Fitting a nanobody to a SiaC family protein

How can a binder cover greasy side chains while satisfying the charged and polar groups beside them? That is the problem posed by this site on a SiaC family regulatory phosphoprotein domain-containing protein from Ekhidna, where β-strands and neighbouring loops mix all three. Every structure and outcome here is a computer's prediction, not a laboratory measurement.

Target: MSENEDVIPSVRFNPSTGLLKIEGRSAMRDVQDFYLPIIEQVKNTTVPTFIVEIKLEHFDTGTMKCLFLLMKELKEKQAMGAMIMVRWFSEAGDEDHRELGEDLESRSDLKFNYVSK

Starting nanobody: DVQLVESGGGLVQAGGSLRLSCAASGFTFGDDMMYWGRQAPGKGREWVSGINDNGDDTAYASSVKGRFTISRDNAKNTLYLQMNNLKPEDTALYYCVKAQITFDRETGETDVEYYWGQGTQVTVSS

Numbering runs sequentially along each chain, without an antibody scheme. All mutations are in the binder, and each variant is made from and compared with the incumbent, the best design so far.

1. Q: In the binder, CDR2's Ala59 rests on target Gly81. In CDR3, Phe103 lies against target Arg87, Glu109 forms salt bridges with target Arg12 and Lys21, and Thr110 touches target Leu19 and hydrogen-bonds to Glu53. Is A59L+F103Q+E109D+T110D a predicted gain, loss or wash?

A: A large loss, with no reliable pose. Asp110 may be repelled by target Glu53, but no single mutation can be blamed.

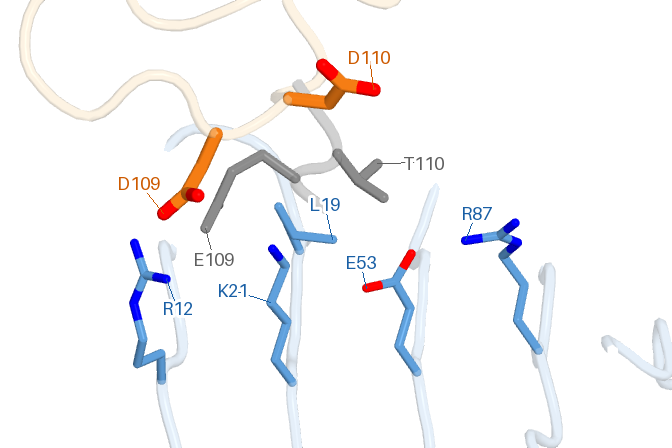
T110D and E109D, overlaid on the earlier pose near target Arg12, Lys21 and Glu53, with old side chains gray, new ones orange and target residues blue. Here and below, any dashes link polar atoms that lie close in one sampled model; the text counts only contacts that most of the models share.

2. Q: CDR1's Met33 and Tyr35 touch target Met83, and Tyr35 also meets target Pro48 and hydrogen-bonds to Thr49. CDR3's Tyr114 bonds to the target backbone at Thr17 and Thr49, while Thr110 bonds to target Glu53. Is predicted binding gained or reduced with M33W+Y35V+T110Y+Y114Q?

A: Greatly reduced, and no trustworthy complex emerges. Removing both tyrosine rings while adding bulk elsewhere probably spoils the fit.

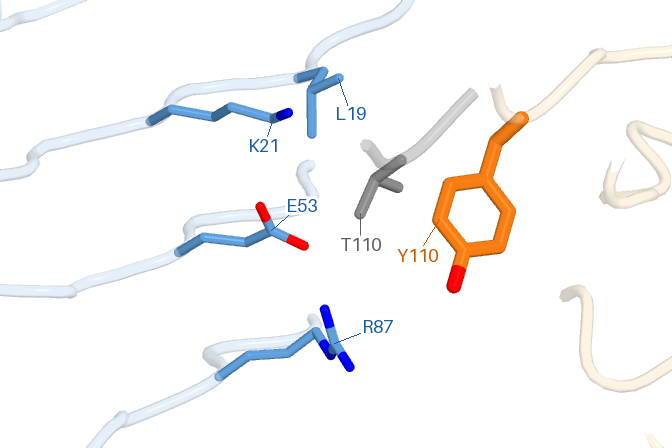
T110Y, overlaid on the earlier pose beside target Leu19, Lys21, Glu53 and Arg87.

3. Q: The binder's Ile51, in CDR2, only grazes target Met83. Would you keep I51F or drop it?

A: Drop it; predicted binding suffers. The ring still only grazes target Met83, although binder Asn52 now leans on that residue. The contacts do not explain the loss.

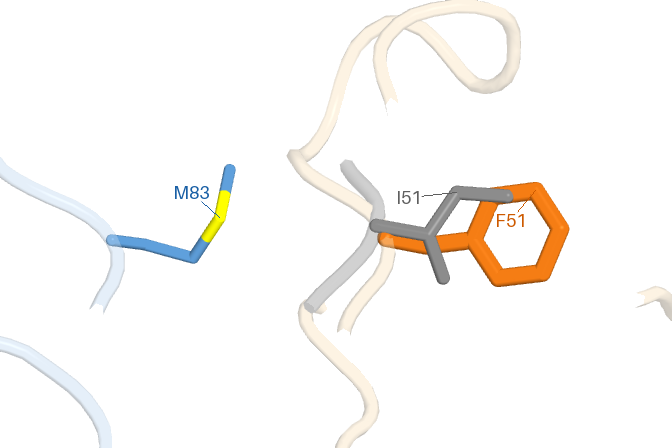
I51F beside target Met83.

4. Q: CDR3's Ala99 brushes target Thr49, and Tyr114 lies on target Thr17 and Pro48 while bonding to nearby backbone. A99M+Y114H: predicted gain, loss or wash?

A: Loss, and the pose shifts. Met99 reaches target Ile51, but His114 keeps only the contact with target Thr17. Binder Ala59 and Tyr60 pick up target Met83 and Gly81 respectively, while binder Glu109 approaches the like-charged target Glu23. That repulsion and the missing tyrosine bonds may outweigh the additions.

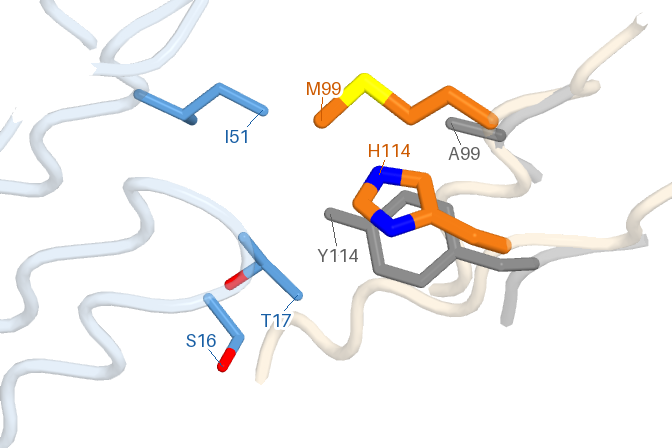
Y114H and A99M near target Ser16, Thr17 and Ile51, with the old binder overlaid on the new pose.

5. Q: CDR3's Ile101 sits against target Ile51, with Ala99 just reaching target Thr49. Does A99S+I101F raise or lower predicted binding?

A: It lowers it sharply, leaving no dependable pose. A rigid ring may fit target Ile51 poorly, or serine may be too polar here; this pair cannot separate the possibilities.

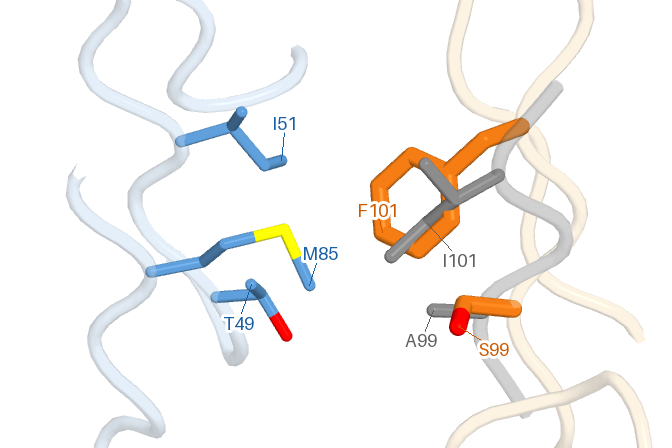
I101F and A99S near target Thr49, Ile51 and Met85.

6. Q: Binder Glu109 pairs with target Arg12 and Lys21, and binder Thr110 contacts target Leu19 and Glu53. Keep or drop E109D+T110W?

A: Drop it; predicted binding suffers badly, and the placement becomes uncertain. Aspartate keeps the charge but has less reach, while tryptophan replaces a small hydroxyl-bearing side chain with a large ring. Either could be responsible.

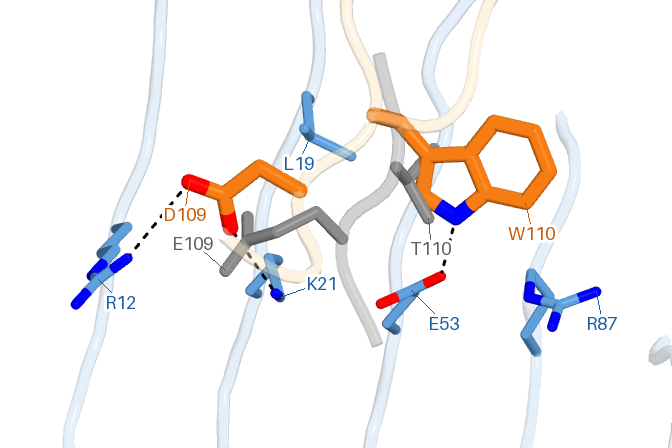
T110W and E109D near target Arg12, Leu19, Lys21 and Glu53.

7. Q: CDR2's Thr58 skims target Met83, and CDR3's Gly108 skims target Lys55. Binder Gly30 and Asp111 have no steady partners. Is G30S+T58I+G108D+D111E a predicted gain, loss or wash?

A: Gain, and this variant becomes the incumbent. Asp108 forms salt bridges with target Lys55 and Lys117 and a backbone hydrogen bond to target Lys21, though binder Glu109 loses its pairing with that lysine. The other mutations add no contacts, so charge matching at 108 is a plausible cause, although it is not tested alone.

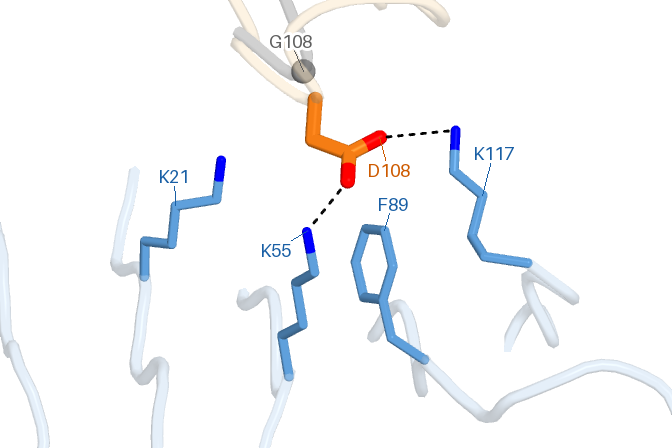
G108D among target Lys21, Lys55, Phe89 and Lys117.

8. Q: Binder Thr110 still touches target Leu19 and hydrogen-bonds to Glu53. Is predicted binding gained or reduced with T110N?

A: Greatly reduced, with no credible pose. Asparagine can also hydrogen-bond, but it lacks threonine's methyl group and branched shape. This spot seems to need compact nonpolar contact and a precisely placed donor together.

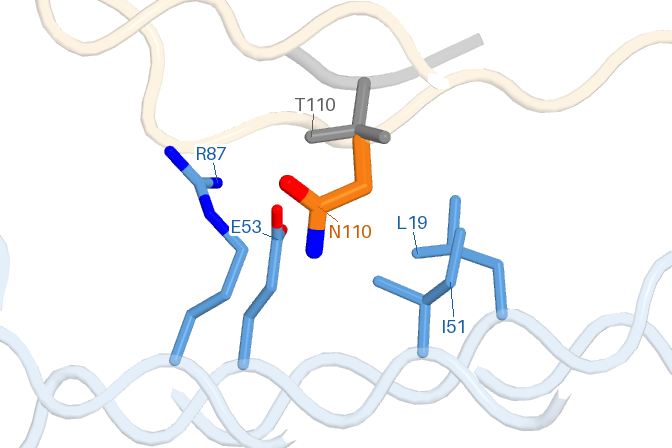
T110N, overlaid on the earlier pose beside target Leu19, Ile51, Glu53 and Arg87.

9. Q: CDR2's Gly50 lies at the fringe of target Gly81 and Met83. Would you keep G50L?

A: Drop it; predicted binding falls steeply, and no pose is convincing. Leucine's forked shape may sit awkwardly among these neighbours, though that does not rule out other large side chains.

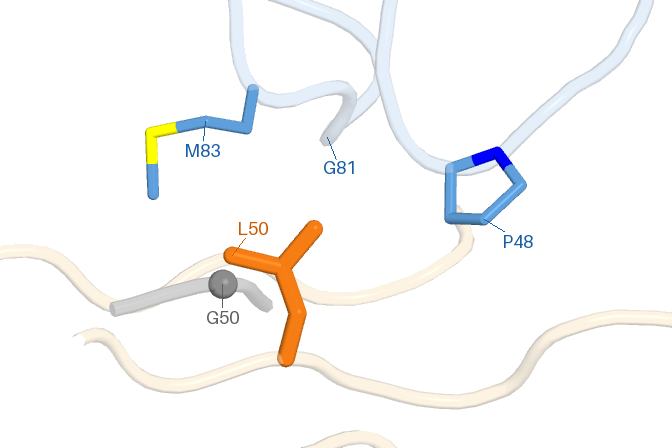
G50L near target Pro48, Gly81 and Met83.

10. Q: Binder Met33 rests on target Met83, and binder Asp108 pairs with target Lys55 and Lys117. CDR3's Ala99 and Gln100 have no steady contacts in the incumbent. M33I+A99V+Q100E+D108Y: predicted gain, loss or wash?

A: Loss. Tyr108 lies against target Phe89 and Lys117 and makes a backbone hydrogen bond to Lys55, but the salt bridges are gone. Ile33 only brushes target Met83 and Met85, Val99 grazes target Thr49, and Glu100 finds no partner. Binder Ser62 and Tyr114 lose bonds to the target backbone. Extra packing by binder Ile101 and Phe103 apparently cannot compensate.

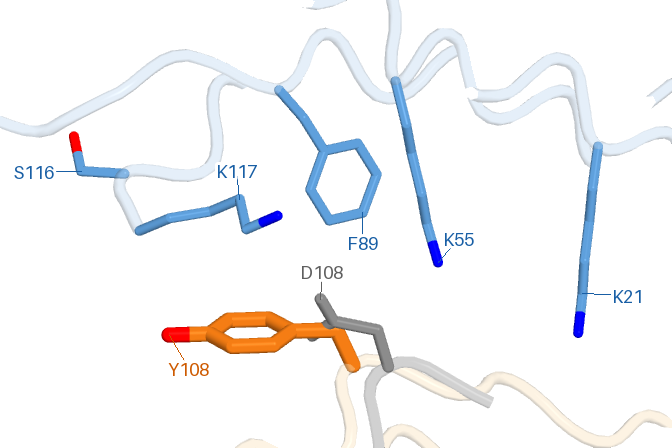
D108Y among target Lys21, Lys55, Phe89 and Lys117.

11. Q: Binder Tyr35 touches target Pro48, Thr49 and Met83 and hydrogen-bonds to Thr49, while binder Gly50 scarcely reaches target Gly81 and Met83. Does Y35F+G50W raise or lower predicted binding?

A: It raises it, giving a new incumbent. Phe35 keeps the packing, Trp50 settles on target Met83, and binder Tyr114 gains a hydrogen bond to target Thr49. Binder Glu109 trades target Arg12 for Lys21, and binder Phe103 reaches target Met85. Binder Asp57 leaves target Met83, and Asp108 loses its bond to target Lys21. A flat indole may fit where leucine does not, or removing the tyrosine hydroxyl may make room; neither mutation is tested alone.

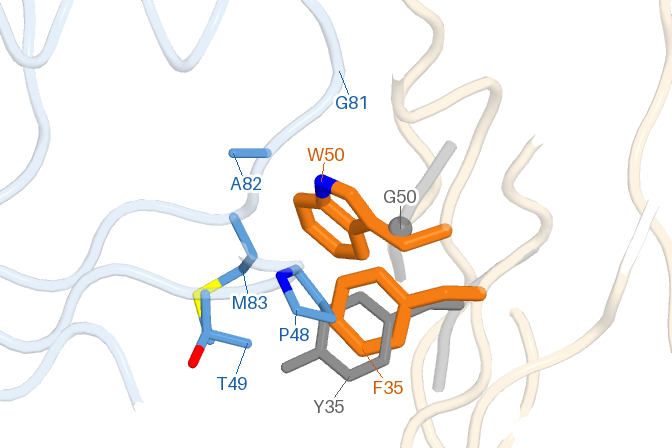
Y35F and G50W near target Pro48, Thr49, Gly81 and Met83.

12. Q: CDR3's Val112 rests on target Thr17. Keep or drop V112L?

A: Drop it; predicted binding suffers greatly. Leu112 touches both target Thr17 and Ile51, but its neighbours rearrange around target Thr49: binder Phe35 loses contact, and binder Tyr114 exchanges a hydrogen bond for packing. The longer side chain probably disturbs an already snug cluster.

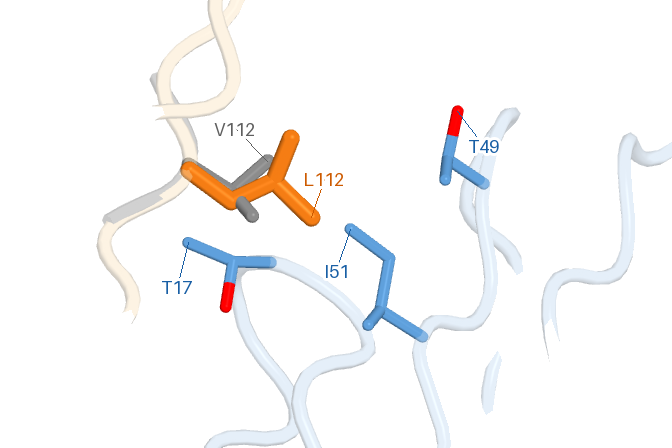
V112L near target Thr17, Thr49 and Ile51.

13. Q: Binder Ala99 makes a glancing contact with target Thr49. Is A99V a predicted gain, loss or wash?

A: Gain, and it becomes the incumbent. Val99 sits firmly against target Thr49, and binder Arg105 adds a backbone hydrogen bond to target Lys117. Valine likely fills a small gap. Its benefit may have been masked in variant 10, or may depend on the mutations adopted since.

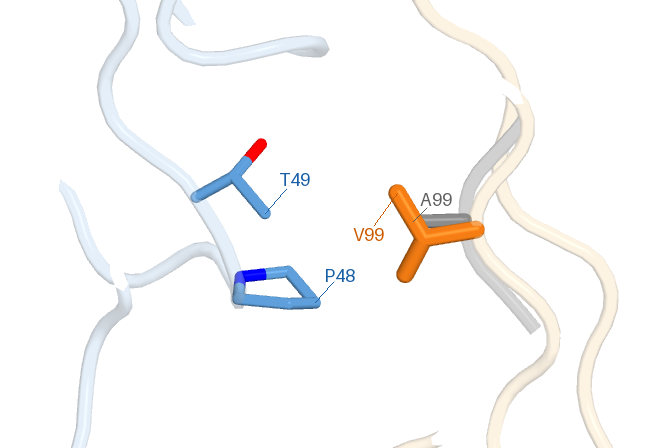
A99V beside target Pro48 and Thr49.

14. Q: Binder Phe35 covers target Pro48, Thr49 and Met83. Binder Asp108 and Glu109 pair with target lysines, and binder Tyr114 hydrogen-bonds to target Thr17 and Thr49. Is predicted binding gained or reduced with F35S+D108F+E109Y+Y114K?

A: Greatly reduced, with no reliable complex. The variant removes both the aromatic cover over target Pro48 from these positions and the acids facing the lysines, so several causes are plausible.

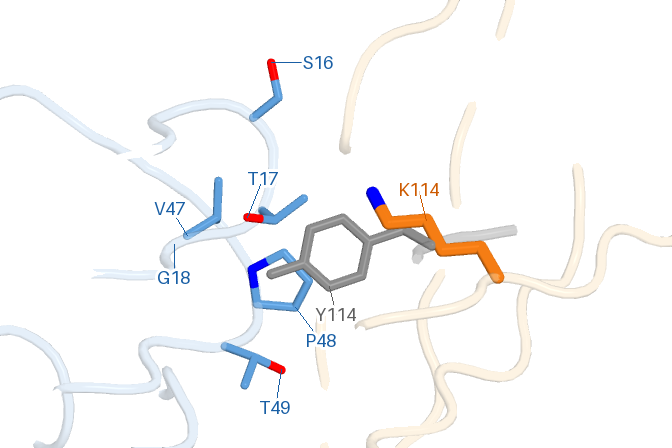
Y114K near target Thr17, Val47, Pro48 and Thr49.

15. Q: Binder Phe35 lies on target Pro48, Thr49 and Met83. Binder Thr110 now touches target Leu19 and Ile51 and hydrogen-bonds to Glu53 and Arg87. Would you keep F35Y+T110K?

A: Drop it; predicted binding collapses, and the pose is uncertain. Lysine could pair with target Glu53, but it is long and shares target Arg87's charge. The restored hydroxyl at 35 might also crowd binder Trp50.

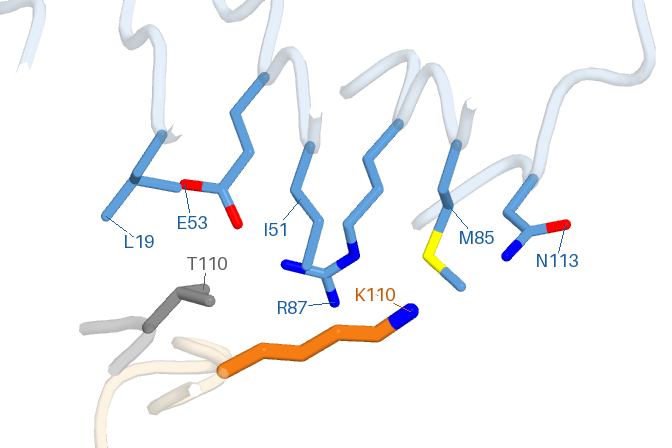
T110K, overlaid on the earlier pose near target Leu19, Ile51, Glu53 and Arg87.

The best design is variant 13, carrying G30S+Y35F+G50W+T58I+A99V+G108D+D111E. It is predicted to bind far better than the start, with a confidently modelled interface.

Final nanobody: DVQLVESGGGLVQAGGSLRLSCAASGFTFSDDMMFWGRQAPGKGREWVSWINDNGDDIAYASSVKGRFTISRDNAKNTLYLQMNNLKPEDTALYYCVKVQITFDRETDETEVEYYWGQGTQVTVSS

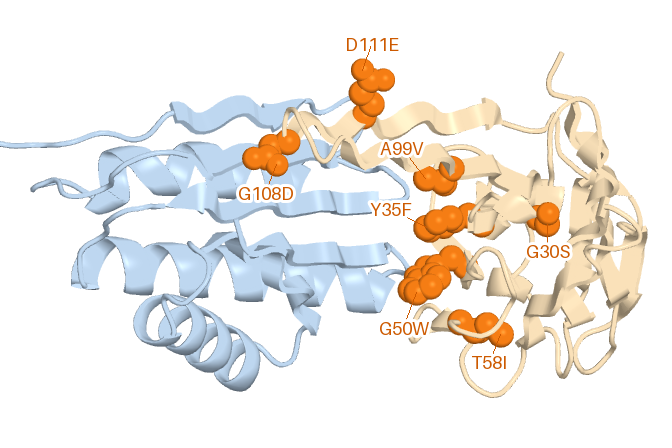
The final complex, with the target pale blue, the binder pale orange and side chains that differ from the start as orange spheres.

What does this target want? Over target Pro48, Thr49 and Met83, the predictions favor aromatic and nonpolar cover from binder Met33, Phe35, framework Trp47, Trp50 and a compact Val99. Binder Ile101 and Phe103 extend that cover across target Ile51 and Met85, and acids at binder 108 and 109 suit target Lys21, Lys55 and Lys117. Binder Thr110 supplies a small branched side chain with a hydroxyl for target Glu53 and Arg87, while Tyr114 combines packing with hydrogen bonds at target Thr17 and Thr49.

The predictions argue against Leu50, Phe51, Asn110 and Leu112 in the binder, each tested alone. Every other replacement of binder Thr110 or Tyr114 also fares worse, though always alongside further mutations. An added contact appears to help only when the surrounding fit survives.